Student: The surface this nanobody covers belongs to a hydrogenase maturation protease from Nitriliruptor sp. What is it like?

Target: MTTLVLGVGHPDRGDDAAGAMVARALEDTEGVVVRIVSGDPSSILTDPLWDSAERVVLIDTVHTGRRPGTVHRWSGQRLLEHLPATGGGTHDLGVATTLHLAAALDRLPDDLTIIGIEGVCFEVGHPPCRPVRHAAAMVAAALAREIGDPEPDDVLQVAIRIVDLEVGVDSEERGDVRLGES

Starting nanobody: EVQLVESGGGLVQPGGSLRLSCAASGFTFRYYGMAWFRQAPGKEREGVSGINTQFGITYYADSVKGRFTISSDNAKNTVYLQMNSLRPEDTAVYYCARSEVWFGDWDDPDYIDYWGKGTLVTVSS

Predicted structure:
Amino acid sequence: MTTLVLGVGHPDRGDDAAGAMVARALEDTEGVVVRIVSGDPSSILTDPLWDSAERVVLIDTVHTGRRPGTVHRWSGQRLLEHLPATGGGTHDLGVATTLHLAAALDRLPDDLTIIGIEGVCFEVGHPPCRPVRHAAAMVAAALAREIGDPEPDDVLQVAIRIVDLEVGVDSEERGDVRLGES
Amino acid sequence: EVQLVESGGGLVQPGGSLRLSCAASGFTFRYYGMAWFRQAPGKEREGVSGINTQFGITYYADSVKGRFTISSDNAKNTVYLQMNSLRPEDTAVYYCARSEVWFGDWDDPDYIDYWGKGTLVTVSS
């Protein structure tokens, strides 16, 4: 079973990096192909895996006025009900448009999951804010379990990798930057 | 079709206990947040407790912390609410709810896409 994981957002723009962080955490998972989409979202329609993967999971940052770090999970059909073609948030207008276009072309994947992480901080050169980092870790761990059916310790290691990527050189020490404990 | 069927409501004296159950079907249980809401006469529906079924992370309204415990049995697709030390102000219709919020902000009714029919809890001497 091939799962296409699309991390949407610019890795260097604060909370906009959340999708890329999740996708990168999953790149070693069996059956997963990862793509990072930081430019024009319509480029996902040119990837052959969009049409051929058995499951597609798209992770993006949204700003709908909810508490930062809140995670939405929609099927592709439910998303079209919640996000108009011109987009609802300030940083993901092209994703909604691209999904509506795919639907109009009868190219929406049968098994499509959209995960939206509420963001608030988009400053260039800064890591995502802590609630968003925690949400990304939880999403990555949940998807690793869902896709790969891994051992419990492997799920925890996926979450730790996200914390380590955001903290940098102190990743081995488990200092002041931590994922929520299960 | 999605179904949420509550049970376990009833009449109980102050200080008593009840356990509510919500049997869920028609969807992949671990992909959604589950919550209990309640509505007292003349009041708006309010969040009581929520659970992330993937990792068992629980959330509580301040008014019920320490008295109520939410849990799930993922093998049975069932959510429970153990209600202890019940008070007259806990009297309400209790609704099981499925949330499209997977993690986090659990108590916004605007993100509830399916509601159960409710079960009445009456706390009275």

Tutor: Numbering each chain sequentially, CDR3 pairs backbone to backbone with the target's strand at V71 and R73, flanked by the target's loop arginines R66 and R78. CDR2 lies against the helix carrying M138, A141 and A142. Every structure and effect here comes from computation, not measurement.

Student: How do the binder mutations Y31->H, F103->L, D105->K and Y111->R alter the interaction?

Tutor: It is predicted to be greatly diminished. No reliable pose emerges, so the cause is uncertain. In CDR3, D105 bonds to the target's T70 and Y111 touches R66; positive charges may be unwelcome so near that arginine.

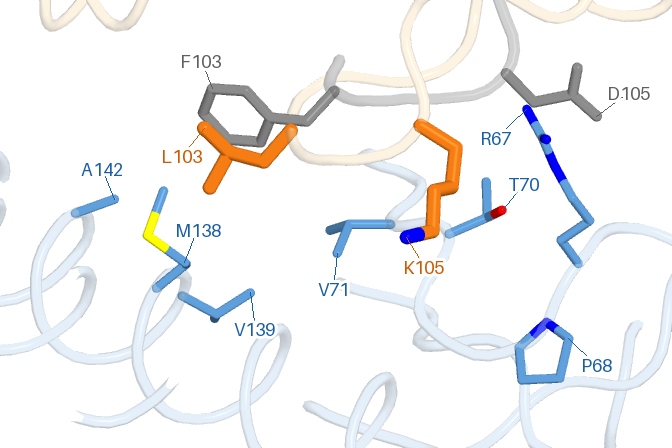
F103->L and D105->K near the target's V71, M138 and T70, with old side chains gray, new ones orange and target residues blue. These views use one predicted model apiece and draw its polar contacts as dashes; only those that persist from model to model count as bonds in the text.

Student: What is your best estimate for Y31->L, F55->E, I57->L and D105->Y?

Tutor: Binding weakens greatly, by this estimate, again without a trustworthy pose. F55 in CDR2 normally covers the target's M138, A141 and A142, a greasy patch that plausibly suits glutamate poorly, but no mutation is isolated.

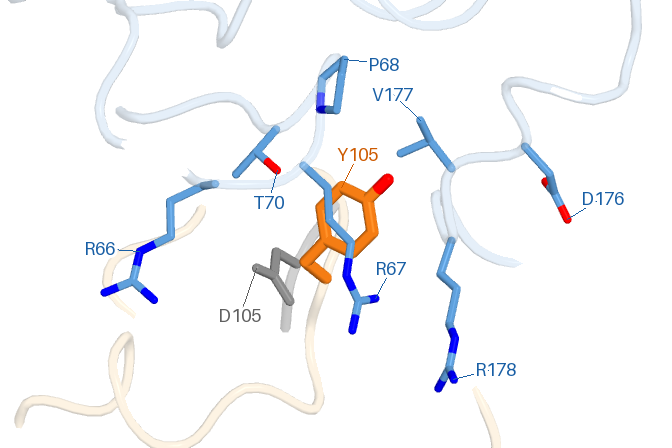
D105->Y near the target's R66, R67 and T70.

Student: How's binding affected by I57->F, F103->M, D108->L and Y111->N?

Tutor: Negatively, in the prediction. F57 still touches the target's M138, and N111 trades contact with H72 for a hydrogen bond to R66. M103 no longer reaches V139, and salt bridges vanish from D108 to R66 and from E100 to R78. Any of these losses could contribute.

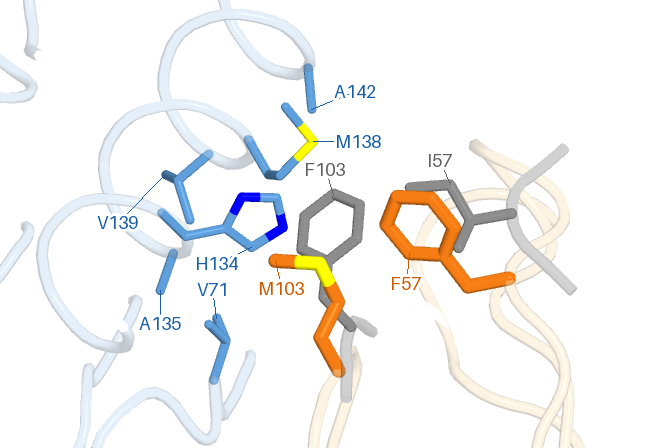
F103->M and I57->F near the target's V71, M138 and V139.

Student: True or false: E100->D changes binding very little.

Tutor: True, as modelled. The shorter CDR3 acid keeps its backbone bond to the target's R73 and its hydrogen bond to W74, but loses H82 and the R78 salt bridge. Those links therefore seem dispensable.

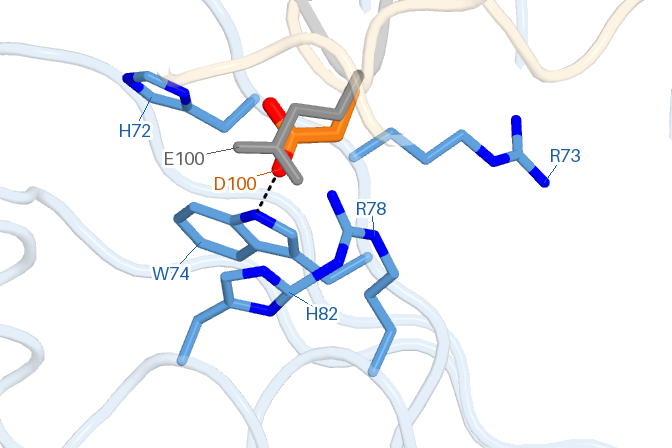
E100->D near the target's W74, R78 and H82.

Student: Does D105->W leave affinity intact?

Tutor: No, predicted affinity drops sharply, and the model cannot place the binder confidently. This lone mutation suggests that a bulky ring is a poor substitute for the small acid against the target's T70.

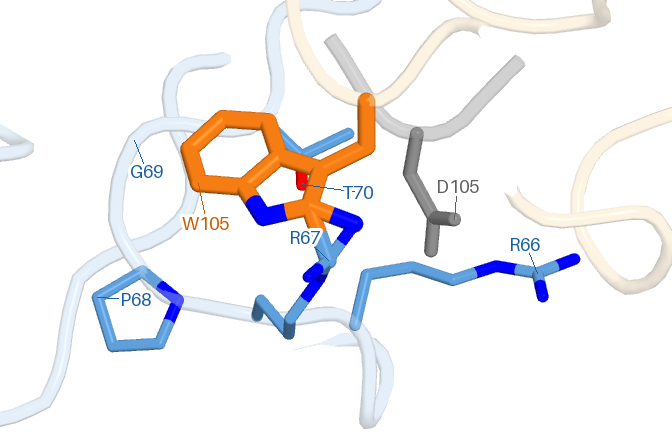
D105->W near the target's R66, R67 and T70.

Student: Is Y31->G, Q54->E, E100->Y and F103->P a downgrade?

Tutor: Yes, a large predicted downgrade, with no dependable pose. Proline lacks a backbone NH and could disrupt the pairing of position 103 with the target's V71, while glycine removes the CDR1 ring that touches R73 and E146. The blame cannot be apportioned.

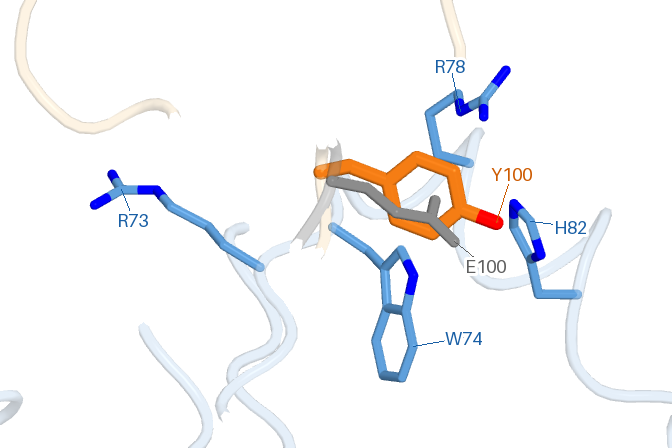
E100->Y, laid onto the earlier design's pose, near the target's R73, W74 and R78.

Student: How does W102->I alter the interaction?

Tutor: It leaves the predicted interaction essentially unaltered. This CDR3 isoleucine keeps the backbone bond to the target's V71 and still rests against V71 and R73. It gives up A142, whose backbone now bonds to the binder's Q54. The large ring appears unnecessary, and the starting design remains the current lead.

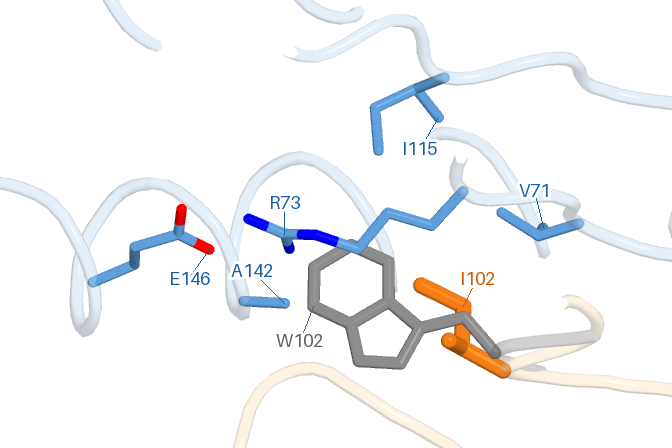
W102->I near the target's V71, R73 and A142.

Student: Does D105->Y alone strengthen, weaken or preserve binding?

Tutor: It weakens it greatly, by this estimate. As with tryptophan, no credible pose remains, again suggesting that a ring fits badly beside the target's T70. This mutation could by itself explain the second step.

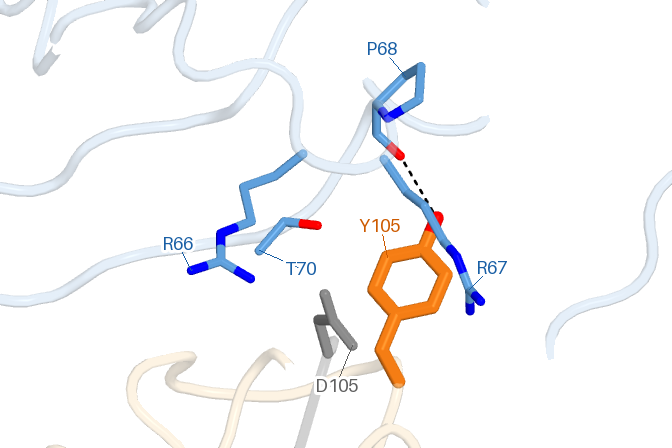
D105->Y near the target's R67, P68 and T70.

Student: How's binding affected by R30->S, F55->L, E100->N and W102->I?

Tutor: Positively, the model predicts, and this becomes the current lead. S30 gives up a marginal contact with the target's E146, L55 covers the same helix patch, and N100 and I102 keep the strand pairing, though N100 sheds its other contacts. The binder's D105 gains a hydrogen bond to T70, and D110 a salt bridge to R66. Those gains may help, but no single mutation earns the credit.

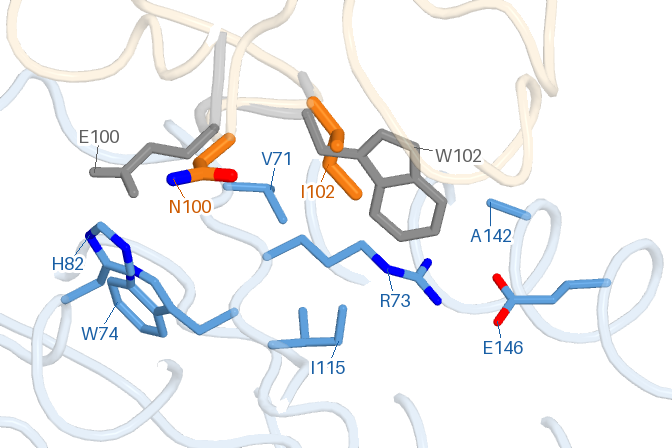
E100->N and W102->I near the target's V71, R73 and W74.

Student: True or false: Y31->N, F103->Y, D105->N and Y111->T change the current lead's binding very little.

Tutor: False; predicted binding deteriorates, and the pose shifts. N31 gains hydrogen bonds to the target's R73 and S75, but Y103 loses V139 and T111 loses H72. N105 keeps the bonds to T70 without the salt bridge that D105 now makes to R67. Lost charge pairing and poorer packing may outweigh the gains.

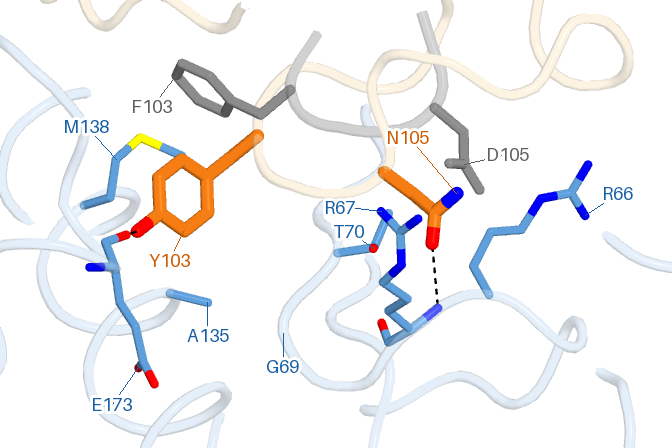
F103->Y and D105->N near the target's R67, T70 and M138.

Student: Does Y32->W leave affinity intact?

Tutor: No, predicted affinity actually increases, making this the current lead. The CDR1 tyrosine only grazes the target's S75, whereas tryptophan lies against R73. A broad aromatic face suits arginine, which probably explains the gain.

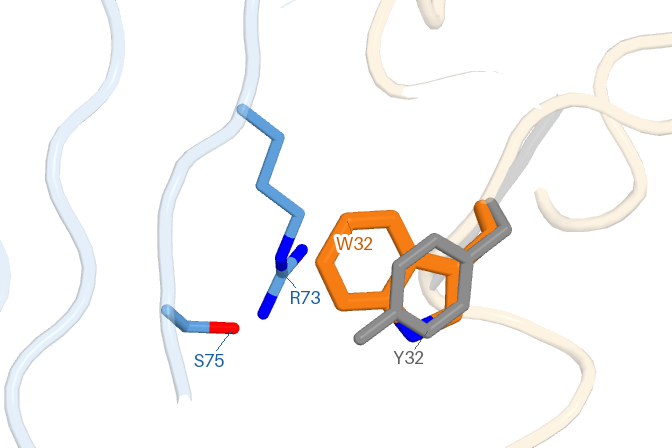
Y32->W near the target's R73 and S75.

Student: Is D105->Y a downgrade in this background?

Tutor: Yes, a predicted downgrade, though a pose survives this time. Tyrosine touches the target's R66 and hydrogen-bonds to R67, but forfeits the R67 salt bridge and all contact with T70. Aspartate's size and charge both seem useful.

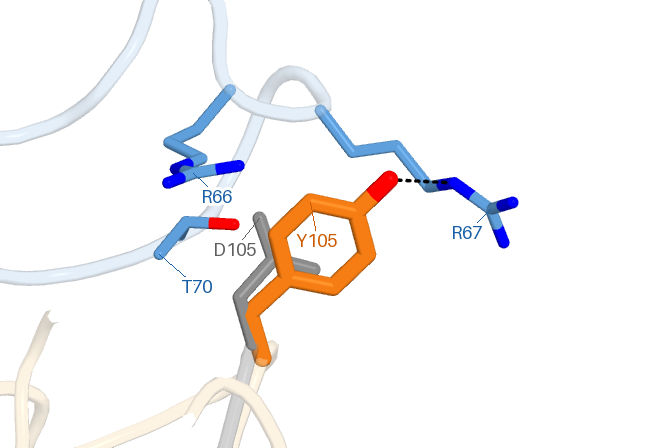
D105->Y near the target's R66, R67 and T70.

Student: How do W32->F, Q54->M, L55->P and F103->M alter the interaction?

Tutor: It is greatly diminished in the model, and the pose moves. F32 only brushes the target's R73, P55 has no stable contact, and M54 and M103 both lose A142. M103 also leaves V139, and the binder's I57 leaves M138. Much of the grip on the helix goes, a likely cause.

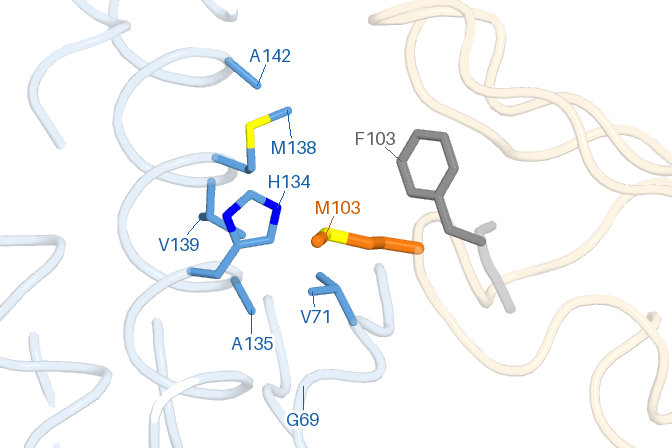
F103->M near the target's V71, M138 and V139.

Student: And your best estimate for F103->I alone?

Tutor: Binding weakens, by this estimate. Isoleucine keeps the backbone bond to the target's V71 and touches M138, but misses V139 and A142. Being hydrophobic seems insufficient; phenylalanine's reach from strand to helix appears to matter.

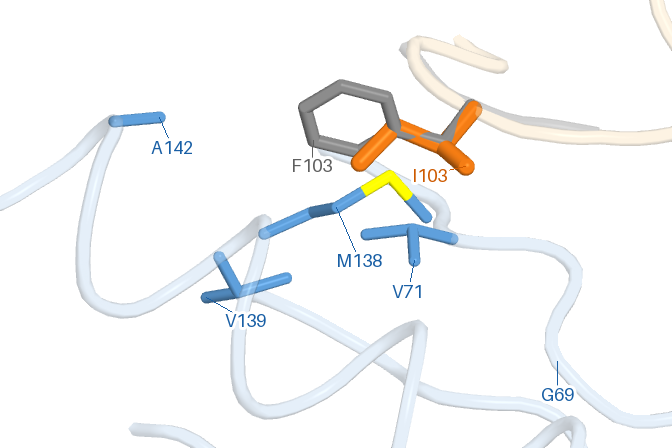
F103->I near the target's V71, V139 and A142.

Student: How's binding affected by G104->H?

Tutor: Very negatively, as predicted. The CDR3 glycine scarcely meets the target's T70, while histidine presses against R67, G69, T70 and M138. Yet the neighbouring D105 loses its backbone bond to T70 and its packing against R67. Glycine probably lets this loop sit close.

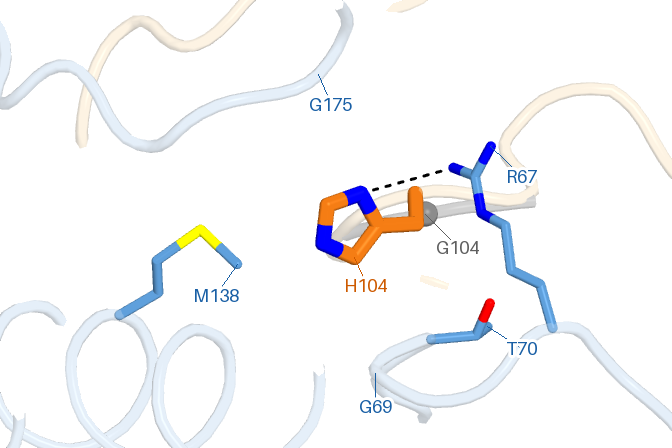
G104->H near the target's R67, G69, T70 and M138.

Student: True or false: Y111->D changes binding very little.

Tutor: False; predicted binding improves, giving a new current lead. Tyrosine hydrogen-bonds to the target's R66 and touches H72, whereas aspartate forms a salt bridge with R66. The binder's N100 also gains contact with W74, while D105 loses a hydrogen bond to T70. Charge pairing plausibly outweighs the lost ring.

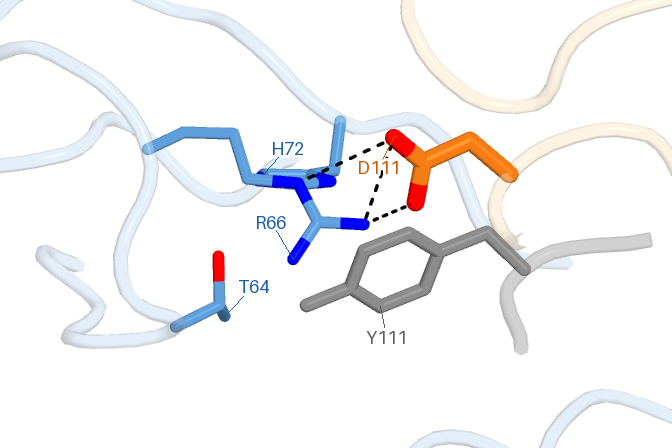
Y111->D near the target's R66 and H72.

Student: Which design is best overall?

Tutor: That one, carrying R30->S, Y32->W, F55->L, E100->N, W102->I and Y111->D. It is predicted to bind far better than the start, with a confidently modelled interface.

Final nanobody: EVQLVESGGGLVQPGGSLRLSCAASGFTFSYWGMAWFRQAPGKEREGVSGINTQLGITYYADSVKGRFTISSDNAKNTVYLQMNSLRPEDTAVYYCARSNVIFGDWDDPDDIDYWGKGTLVTVSS

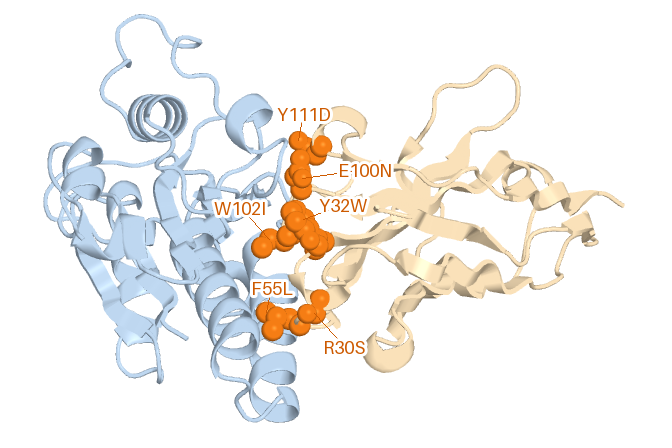
The final complex, with the target pale blue, the binder pale orange and side chains differing from the start as orange spheres.

Student: So what does this target want from a binder?

Tutor: The predictions favor CDR3 backbone pairing with the target's V71 and R73 through binder positions 100, 102 and 103. Side chains at 100 and 102 have some latitude, but 103 prefers phenylalanine, reaching V139. They favor tryptophan at 32 against R73, hydrophobic residues at 55 and 57 over the M138 helix, and aspartates at 105, 108 and 111 facing R66 and R67. Avoid aromatic rings at 105 and bulk in place of G104. Prolines at 55 or 103 and positive charges near those arginines also look risky, though they appear only alongside other mutations.